The target is a PilZ domain-containing protein from Bacillales.

Target sequence: MLYKRTEYFRYTFGEPLEAEFRIFKAEGQSNPGECKMLDLSPGGAKLYSTYDIPVGQRDVRLSLKFTVYNYPLDIYGKVLWKKPFNQGHMYGFEFEEDRKLGELIIGELKLRRRAEADAER

Starting minibinder sequence: FEEFLSSLSKDDLLDYAKDLLEDYLNGEGASENTKKVLIRILNFMRRNAEEKGFTEEEKEERERYRGLV

Predicted starting complex, target first:
Amino acid sequence: MLYKRTEYFRYTFGEPLEAEFRIFKAEGQSNPGECKMLDLSPGGAKLYSTYDIPVGQRDVRLSLKFTVYNYPLDIYGKVLWKKPFNQGHMYGFEFEEDRKLGELIIGELKLRRRAEADAER
Amino acid sequence: FEEFLSSLSKDDLLDYAKDLLEDYLNGEGASENTKKVLIRILNFMRRNAEEKGFTEEEKEERERYRGLV
């Protein structure tokens, strides 16, 4: 039993997590762009960026690089929605389905929360 | 975190708080940490109300958000 189906784990970062994205198209990939991760779950993330990222283009794939606790992650997915925010946009990012990746995210989040709790003691 | 919030206008702070509130109220398995972050944002807005220039209506809106969590 890897993760209970009745509970969806979403973690909202107190300080947005620094992350990096790349856009992949048929012609090639973009230079890396910076974004901030506002929340994270096994299946996706909410992002903020001043870069304008396309939504709904079927031949566009993104990768997202970040470290939650100790293990650097590089996850492919797509942006499902965007809305104006500050000098850029908030984005809903959906990860490509990968059970092992979801398990890694959950594990890293548990380690991060444990470390945060220990620091508060 | 306060550095990030300081970069946001009063309208963006209200939008961020509303976004987190909606996630908390409508999200499946709404987490305690979402509520904690929302309260930190609302507290930041209260402490910085004069600097950001919140109207009385916006201050009332902030307190309504706080009352729903």

All structures and binding effects here are computed estimates that only experiments could confirm.

Is the D12E/E28I mutant predicted to improve on the starting design, our initial reference? No, it is a step backward. In the reference, binder Asp12 in helix 2 rests against target Asn86 and hydrogen-bonds to its backbone, while binder Glu28, in a loop, grazes target Tyr8. The mutant cannot be placed reliably on the target, so its contacts are unknown and neither substitution can be singled out.

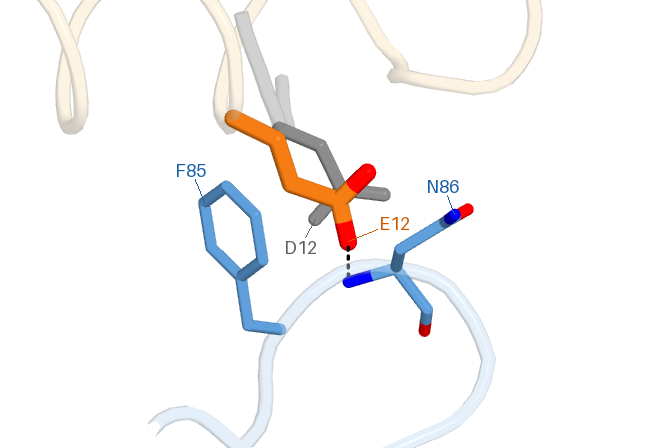
Binder substitution D12E beside target Phe85 and Asn86, with the old side chain in gray, the new one in orange and target residues in blue. In every panel, a dashed line is a polar contact in that particular model; the description keeps to bonds found in a majority of the models.

If we introduce F4Y and T34Q, does predicted binding go down? Yes, it drops. Binder Phe4 in helix 1 lies against target Pro16 and Lys36, and binder Thr34 in helix 3 hydrogen-bonds to target Thr12. An added hydroxyl on the ring or the longer reach of glutamine could disturb these fits, but the modelled complex is too uncertain to tell.

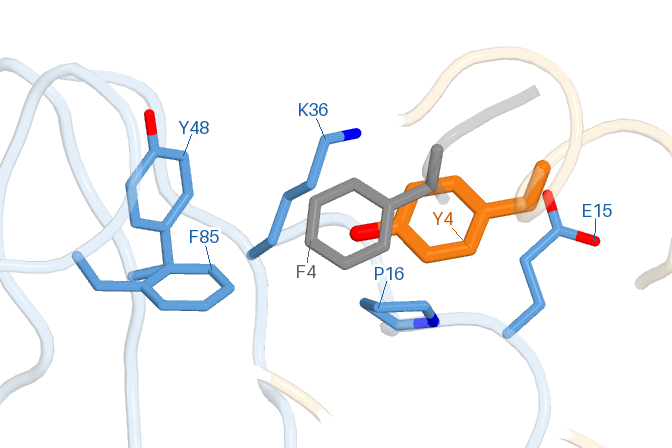
Binder substitution F4Y among target Glu15, Pro16, Lys36, Tyr48 and Phe85.

In which direction do D12E and E28D push predicted binding? Downward. Binder Glu12 still touches target Asn86 but loses the backbone hydrogen bond, and binder Asp28 only brushes target Glu7 and Arg10. Binder Tyr16 also parts from target Leu38. Both substitutions preserve charge, so side-chain length is the likely issue, perhaps because glutamate overshoots the backbone that Asp12 reaches.

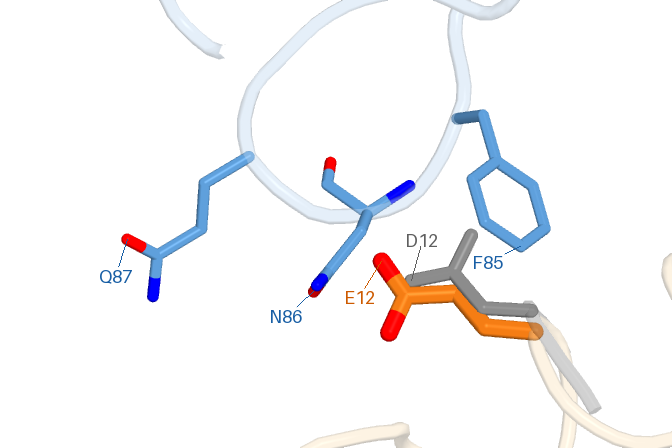
Binder substitution D12E with target Phe85, Asn86 and Gln87.

Is D12L with D23V favorable or unfavorable for computed binding? Strongly unfavorable. In the reference, binder Asp23 in helix 2 forms salt bridges with target Arg10 and Lys46. Valine cannot make these, nor can a leucine side chain replace the hydrogen bond from binder Asp12. Losing these polar groups plausibly explains the result, though no dependable structure of the mutant complex emerges.

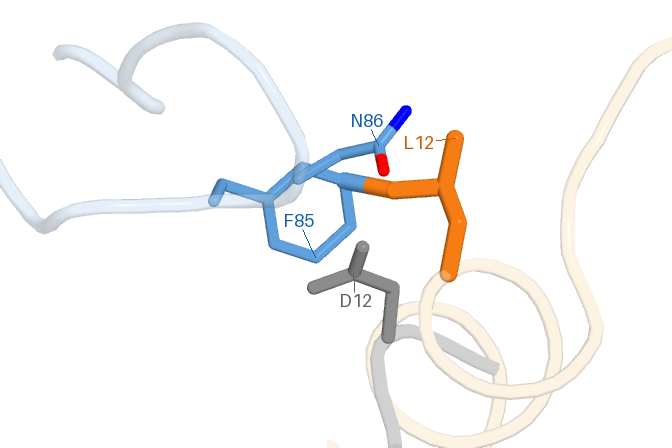
Binder substitution D12L near target Phe85 and Asn86.

If you tried D12Q and V37K, what outcome for binding would you anticipate? The prediction is a steep decline. Binder Val37 in helix 3 sits against target Thr12, and lysine puts a long, charged chain in place of that compact, nonpolar one. Glutamine meanwhile lengthens and neutralizes binder position 12. Either could be responsible, and the mutant's placement is too doubtful to decide.

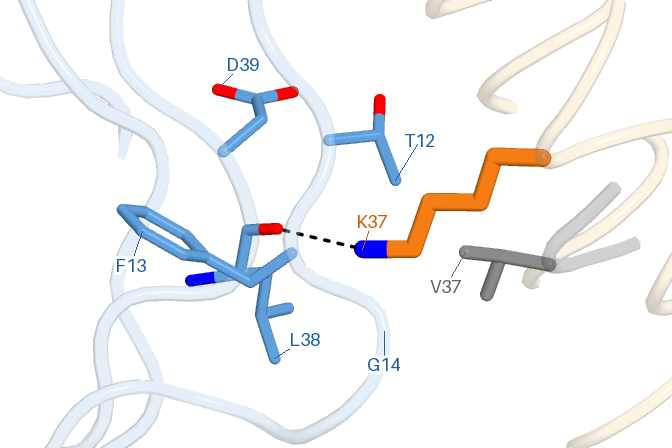
Binder substitution V37K with target Thr12, Phe13, Gly14, Leu38 and Asp39.

Is the D12Q/D19E mutant expected to bind more tightly or more loosely than the reference? More loosely. In helix 2, binder Glu19 keeps the salt bridges that Asp19 makes with target Lys46 and Lys83, along with its contact with target Met90. Binder Gln12 touches target Phe85 and Asn86 but lacks the backbone hydrogen bond. That loss may be the cost, although the longer acid could also contribute.

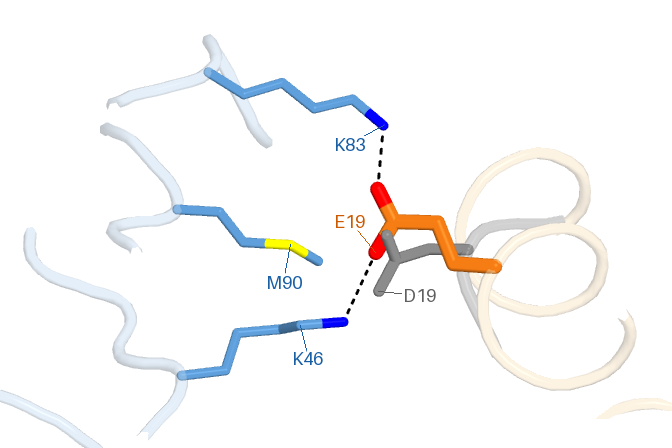
Binder substitution D19E with target Lys46, Lys83 and Met90.

Are F1M and E28D together predicted to improve on the reference? Yes, they are an improvement. At the binder's N-terminus, Met1 only skims target Gly14 and Glu15, where Phe1 makes fuller contact. Binder Asp28, however, forms salt bridges with target Arg5 and Arg10, and binder Phe4 gains contact with target Leu38 and Tyr48. Better charge pairing and a better-seated ring may both help, but neither substitution is tested alone. This mutant becomes the reference.

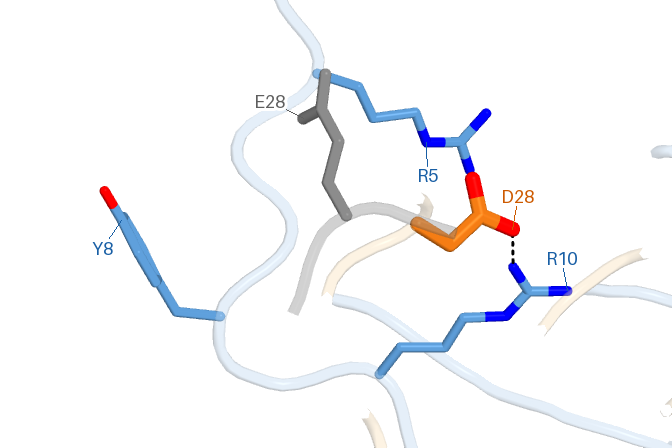
Binder substitution E28D with target Arg5, Tyr8 and Arg10.

If we now introduce D12E and N33E, does predicted binding go down? Yes, it drops sharply. Binder Asn33 in helix 3 lies against target Tyr11 and Thr12 and hydrogen-bonds to the latter's backbone. Glu33 trades that bond for a salt bridge with target Arg113, while binder Glu12 loses hydrogen bonding to target Asn86. These losses seem to outweigh both the bridge and a new bond from binder Arg40 to the backbone of target Gly14.

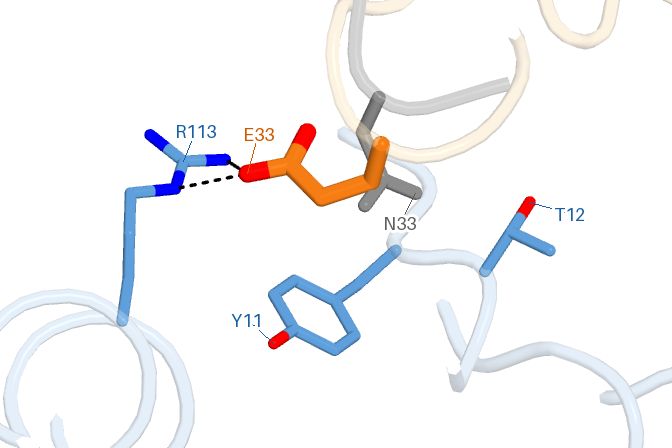
Binder substitution N33E with target Tyr11, Thr12 and Arg113.

Which way do D12Q and V37L move computed binding? Downward. Binder Leu37 meets target Thr12 just as valine does, whereas binder Gln12 stays against target Asn86 without hydrogen-bonding to it. This again suggests that a longer side chain suits binder position 12 poorly, though leucine's extra bulk may share the blame.

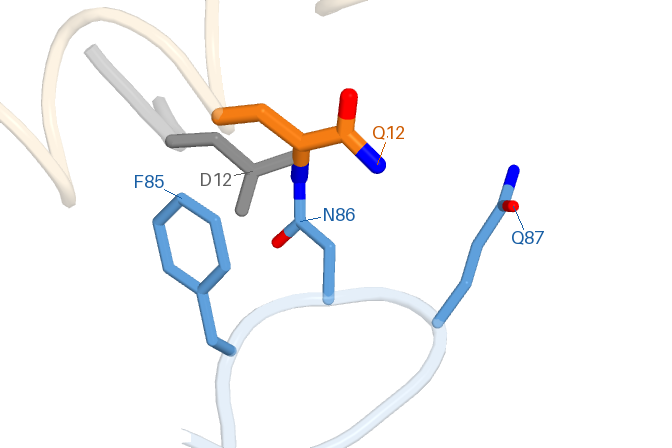
Binder substitution D12Q with target Phe85, Asn86 and Gln87.

Is the pairing of N33E and V37I predicted to be favorable or unfavorable? Unfavorable. Binder Glu33 again reaches target Arg113, but it loses its hold on target Thr12, backbone hydrogen bond included. Binder Asp12 also gives up some hydrogen bonding to target Asn86. Binder Ile37 touches target Gly14 as well as Thr12, which apparently does not compensate.

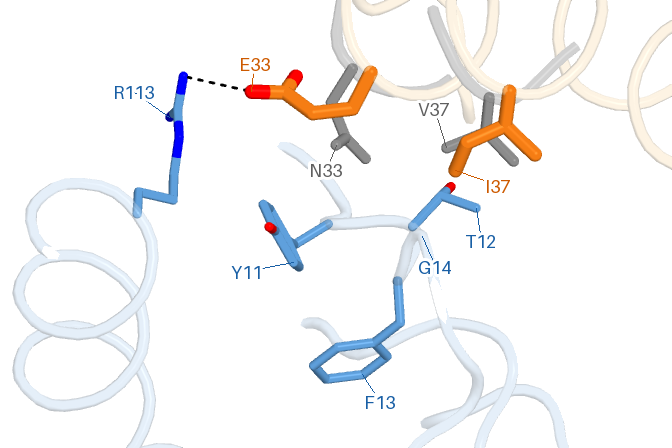
Binder substitutions N33E and V37I with target Tyr11, Thr12, Phe13, Gly14 and Arg113.

What would you anticipate for binding from G27E with N33S? The computed result is an improvement. Binder Ser33 preserves asparagine's contacts with target Tyr11 and Thr12, including the backbone hydrogen bond, so a small polar residue appears sufficient. Binder position 27 in helix 2 has no persistent target contact before or after. Replacing glycine might steady the helix, but the contacts do not explain the gain. Both substitutions join the reference.

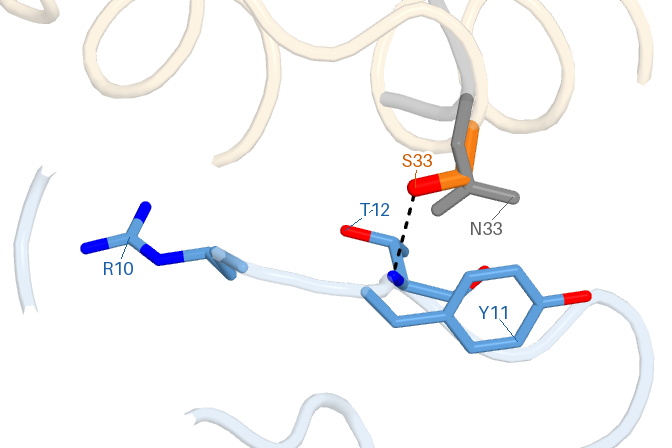
Binder substitution N33S with target Arg10, Tyr11 and Thr12.

Should the D19N/S33E mutant be expected to bind more tightly or more loosely? Far more loosely, by the prediction. Neutral binder Asn19 makes only a hydrogen bond to target Lys46, giving up the salt bridges with target Lys46 and Lys83 and the contact with Met90. Binder Glu33 once more exchanges the backbone bond at target Thr12 for a bridge to Arg113. Both changes could be costly, and their shares cannot be separated.

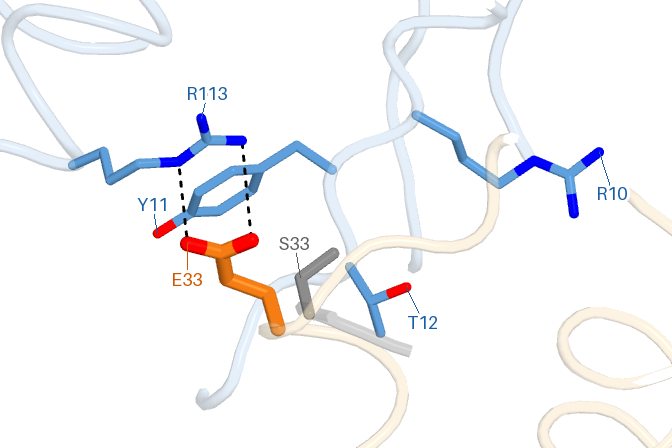
Binder substitution S33E with target Arg10, Tyr11, Thr12 and Arg113.

Is L25K alone predicted to improve on the reference? Yes, it is an improvement. Neither leucine nor lysine at this helix 2 position keeps contact with the target. Elsewhere, binder Glu3 moves away from the like-charged target Glu15, the backbone of binder Phe4 loses its hydrogen bond to that glutamate, and binder Asp15 leaves target Phe85. The same losses accompany D19N/S33E, so they offer no clear explanation. Lysine may simply suit the surface of this acidic binder, and it is carried forward.

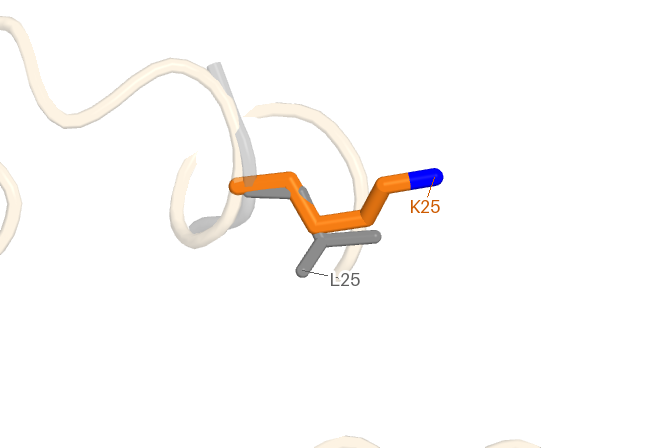
Binder substitution L25K, with no target residue close enough to be drawn.

If we introduce M1F and D23L, does modelled binding go down? Yes, it falls a long way. Binder Leu23 still touches target Arg10 but cannot form aspartate's salt bridges with Arg10 and Lys46. The restored binder Phe1 meets target Gly14 and Pro16, and binder Asp15 gains a bridge to target Lys83. The missing charge at position 23 is the likelier cause, although reversing F1M may matter too.

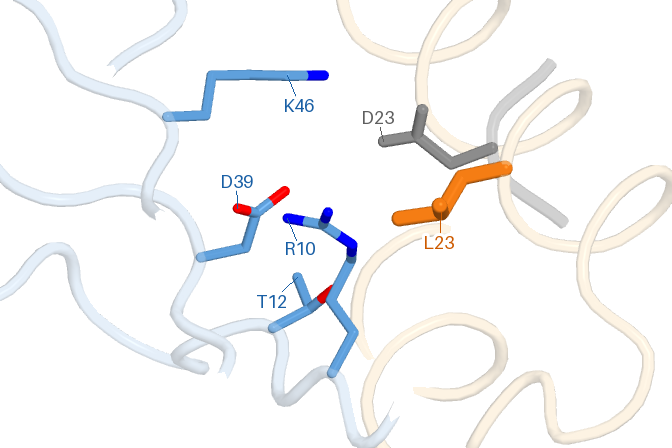
Binder substitution D23L with target Arg10, Thr12, Asp39 and Lys46.

In which direction do D12N and Y16F push predicted binding? Neither way; it stays about level. Binder Asn12, similar in length to aspartate, keeps the hydrogen bond to the backbone of target Asn86 and also touches Phe85. In helix 2, binder Phe16 stays against target Phe85 while exchanging Met90 for Leu38. Unless opposing effects cancel, the charge at position 12 and the hydroxyl at position 16 both seem dispensable. The reference is unchanged.

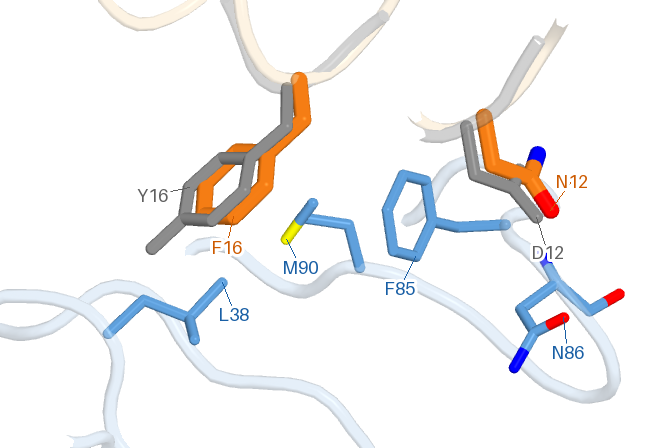
Binder substitutions D12N and Y16F with target Leu38, Phe85, Asn86 and Met90.

Are D15I and D28N favorable or unfavorable for computed binding? Favorable. Binder Asp15 in helix 2 has no lasting target contact in the reference, whereas Ile15 settles against target Phe85, a natural partner for a nonpolar side chain. In the binder's loop, Asn28 meets target Lys4, replacing Asp28's now faint contact with target Arg10. Added hydrophobic contact is a plausible reason, but the credit belongs to the pair, and both enter the reference.

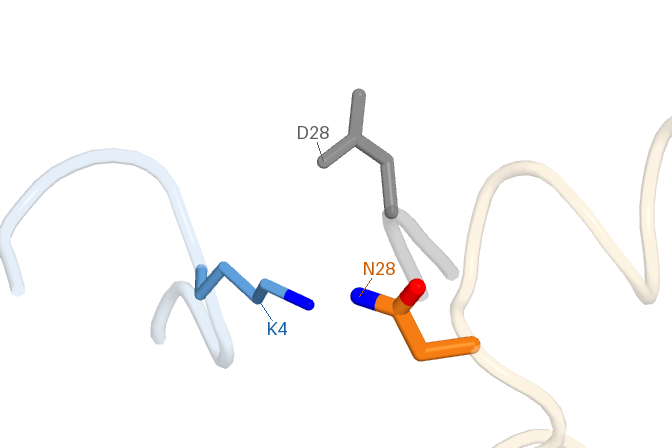
Binder substitution D28N near target Lys4, with the old binder laid onto the new pose.

If you tried M1N, what would you anticipate for binding? An improvement is predicted. The backbone of binder Met1 hydrogen-bonds to target Glu15, while Asn1 only grazes that residue, and binder Glu3 comes near its like charge again. These contacts do not account for the gain, though a polar residue may suit a loosely held terminus. Asn1 is kept in the reference.

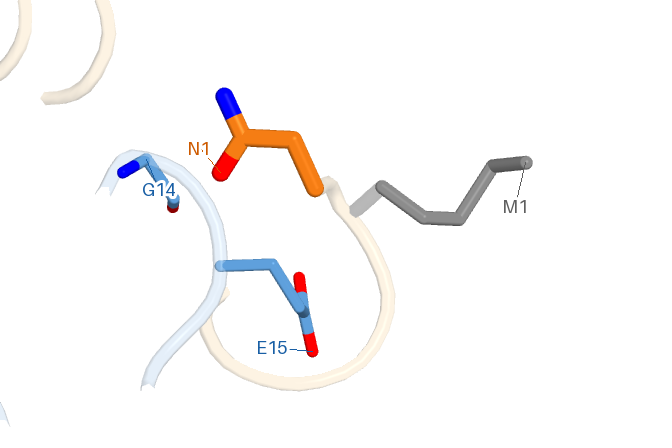
Binder substitution M1N with target Gly14 and Glu15.

Is the F4K mutant predicted to bind more tightly or more loosely than the reference? Much more loosely. Binder Phe4 nestles among target Pro16, Lys36, Leu38, Tyr48 and Phe85. Lysine abandons this largely nonpolar patch for a salt bridge with target Glu15. The binder shifts, and its Ser31 loses a hydrogen bond to the backbone of target Arg10. The aromatic ring thus appears to be an anchor that the new charge pair cannot replace.

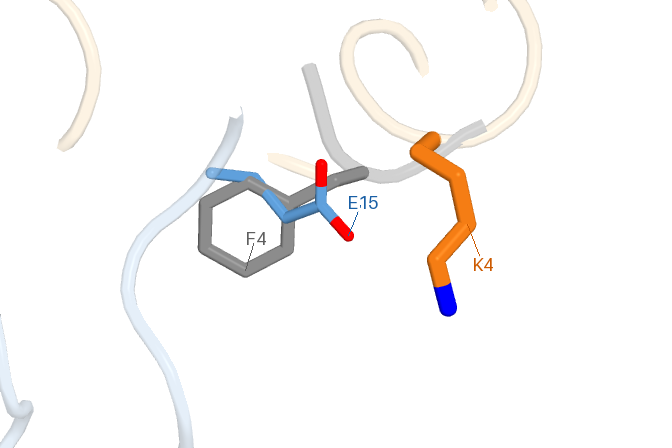
Binder substitution F4K near target Glu15, with the old binder laid onto the new pose.

Is D23Y predicted to be an improvement on the reference? No, it is a step backward. Binder Tyr23 leans on target Arg10 but forfeits the salt bridges with Arg10 and Lys46. Binder Glu27, which pairs with target Arg10 in the current reference, loses that bridge too. This lone substitution supports the inference that position 23 needs an acid, even with target Asp39 nearby.

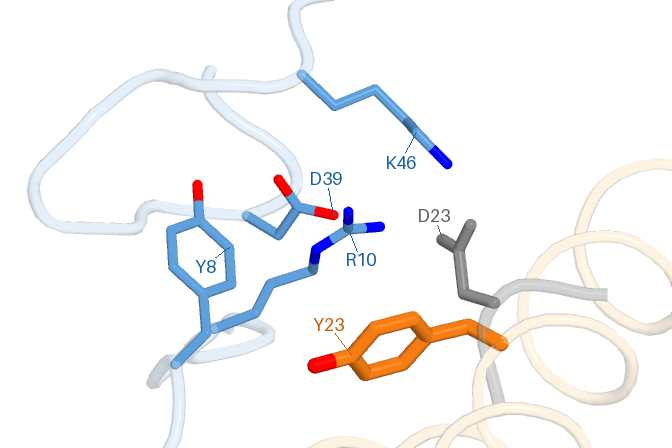
Binder substitution D23Y with target Tyr8, Arg10, Asp39 and Lys46.

The best design overall is the reference reached with M1N, which is predicted to be far better than the start. Relative to the starting sequence, it carries F1N, D15I, L25K, G27E, E28N and N33S.

Final sequence: NEEFLSSLSKDDLLIYAKDLLEDYKNENGASESTKKVLIRILNFMRRNAEEKGFTEEEKEERERYRGLV

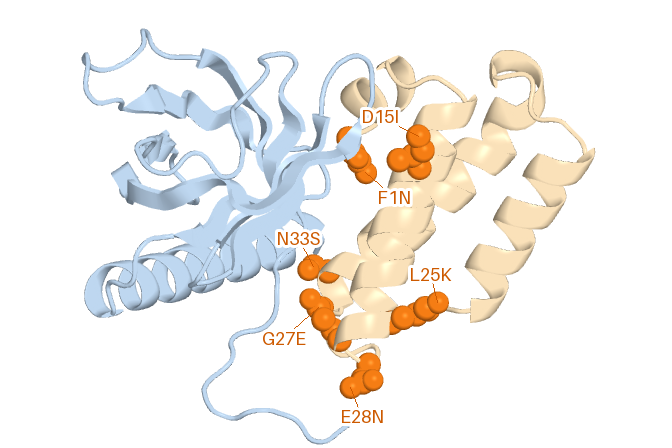
The whole final complex, with the target in pale blue, the binder in pale orange and the side chains that differ from the start as orange spheres.

Against this target, the predictions favor a nonpolar cluster beside a row of acids. Binder Phe4 supplies an aromatic anchor among target Pro16, Leu38, Tyr48 and Phe85, and binder Leu8, Ile15 and Tyr16 gather around that same Phe85. Phenylalanine appears acceptable at position 16. Along helix 2, binder Asp19 pairs with target Lys46 and Lys83, binder Asp23 with target Arg10 and Lys46, and binder Glu27 with target Arg10.

Short polar side chains are favored where the binder meets the target's backbone: aspartate or asparagine at position 12 for target Asn86, and serine or asparagine at position 33 for target Thr12. Binder Thr34 and Val37 also hold target Thr12, while binder Ser31 bonds to the backbone of target Arg10 and binder Lys36 pairs with target Glu120. At the binder's margins, the predictions prefer Asn1 and Lys25, for reasons the contacts leave open.

The predictions argue most directly against replacing binder Phe4 with lysine or removing the acid at position 23. On the evidence of paired substitutions only, they also disfavor neutralizing Asp19, placing glutamate, glutamine or leucine at position 12, enlarging Val37, and putting glutamate at position 33, where a new salt bridge repeatedly comes at the expense of a backbone hydrogen bond.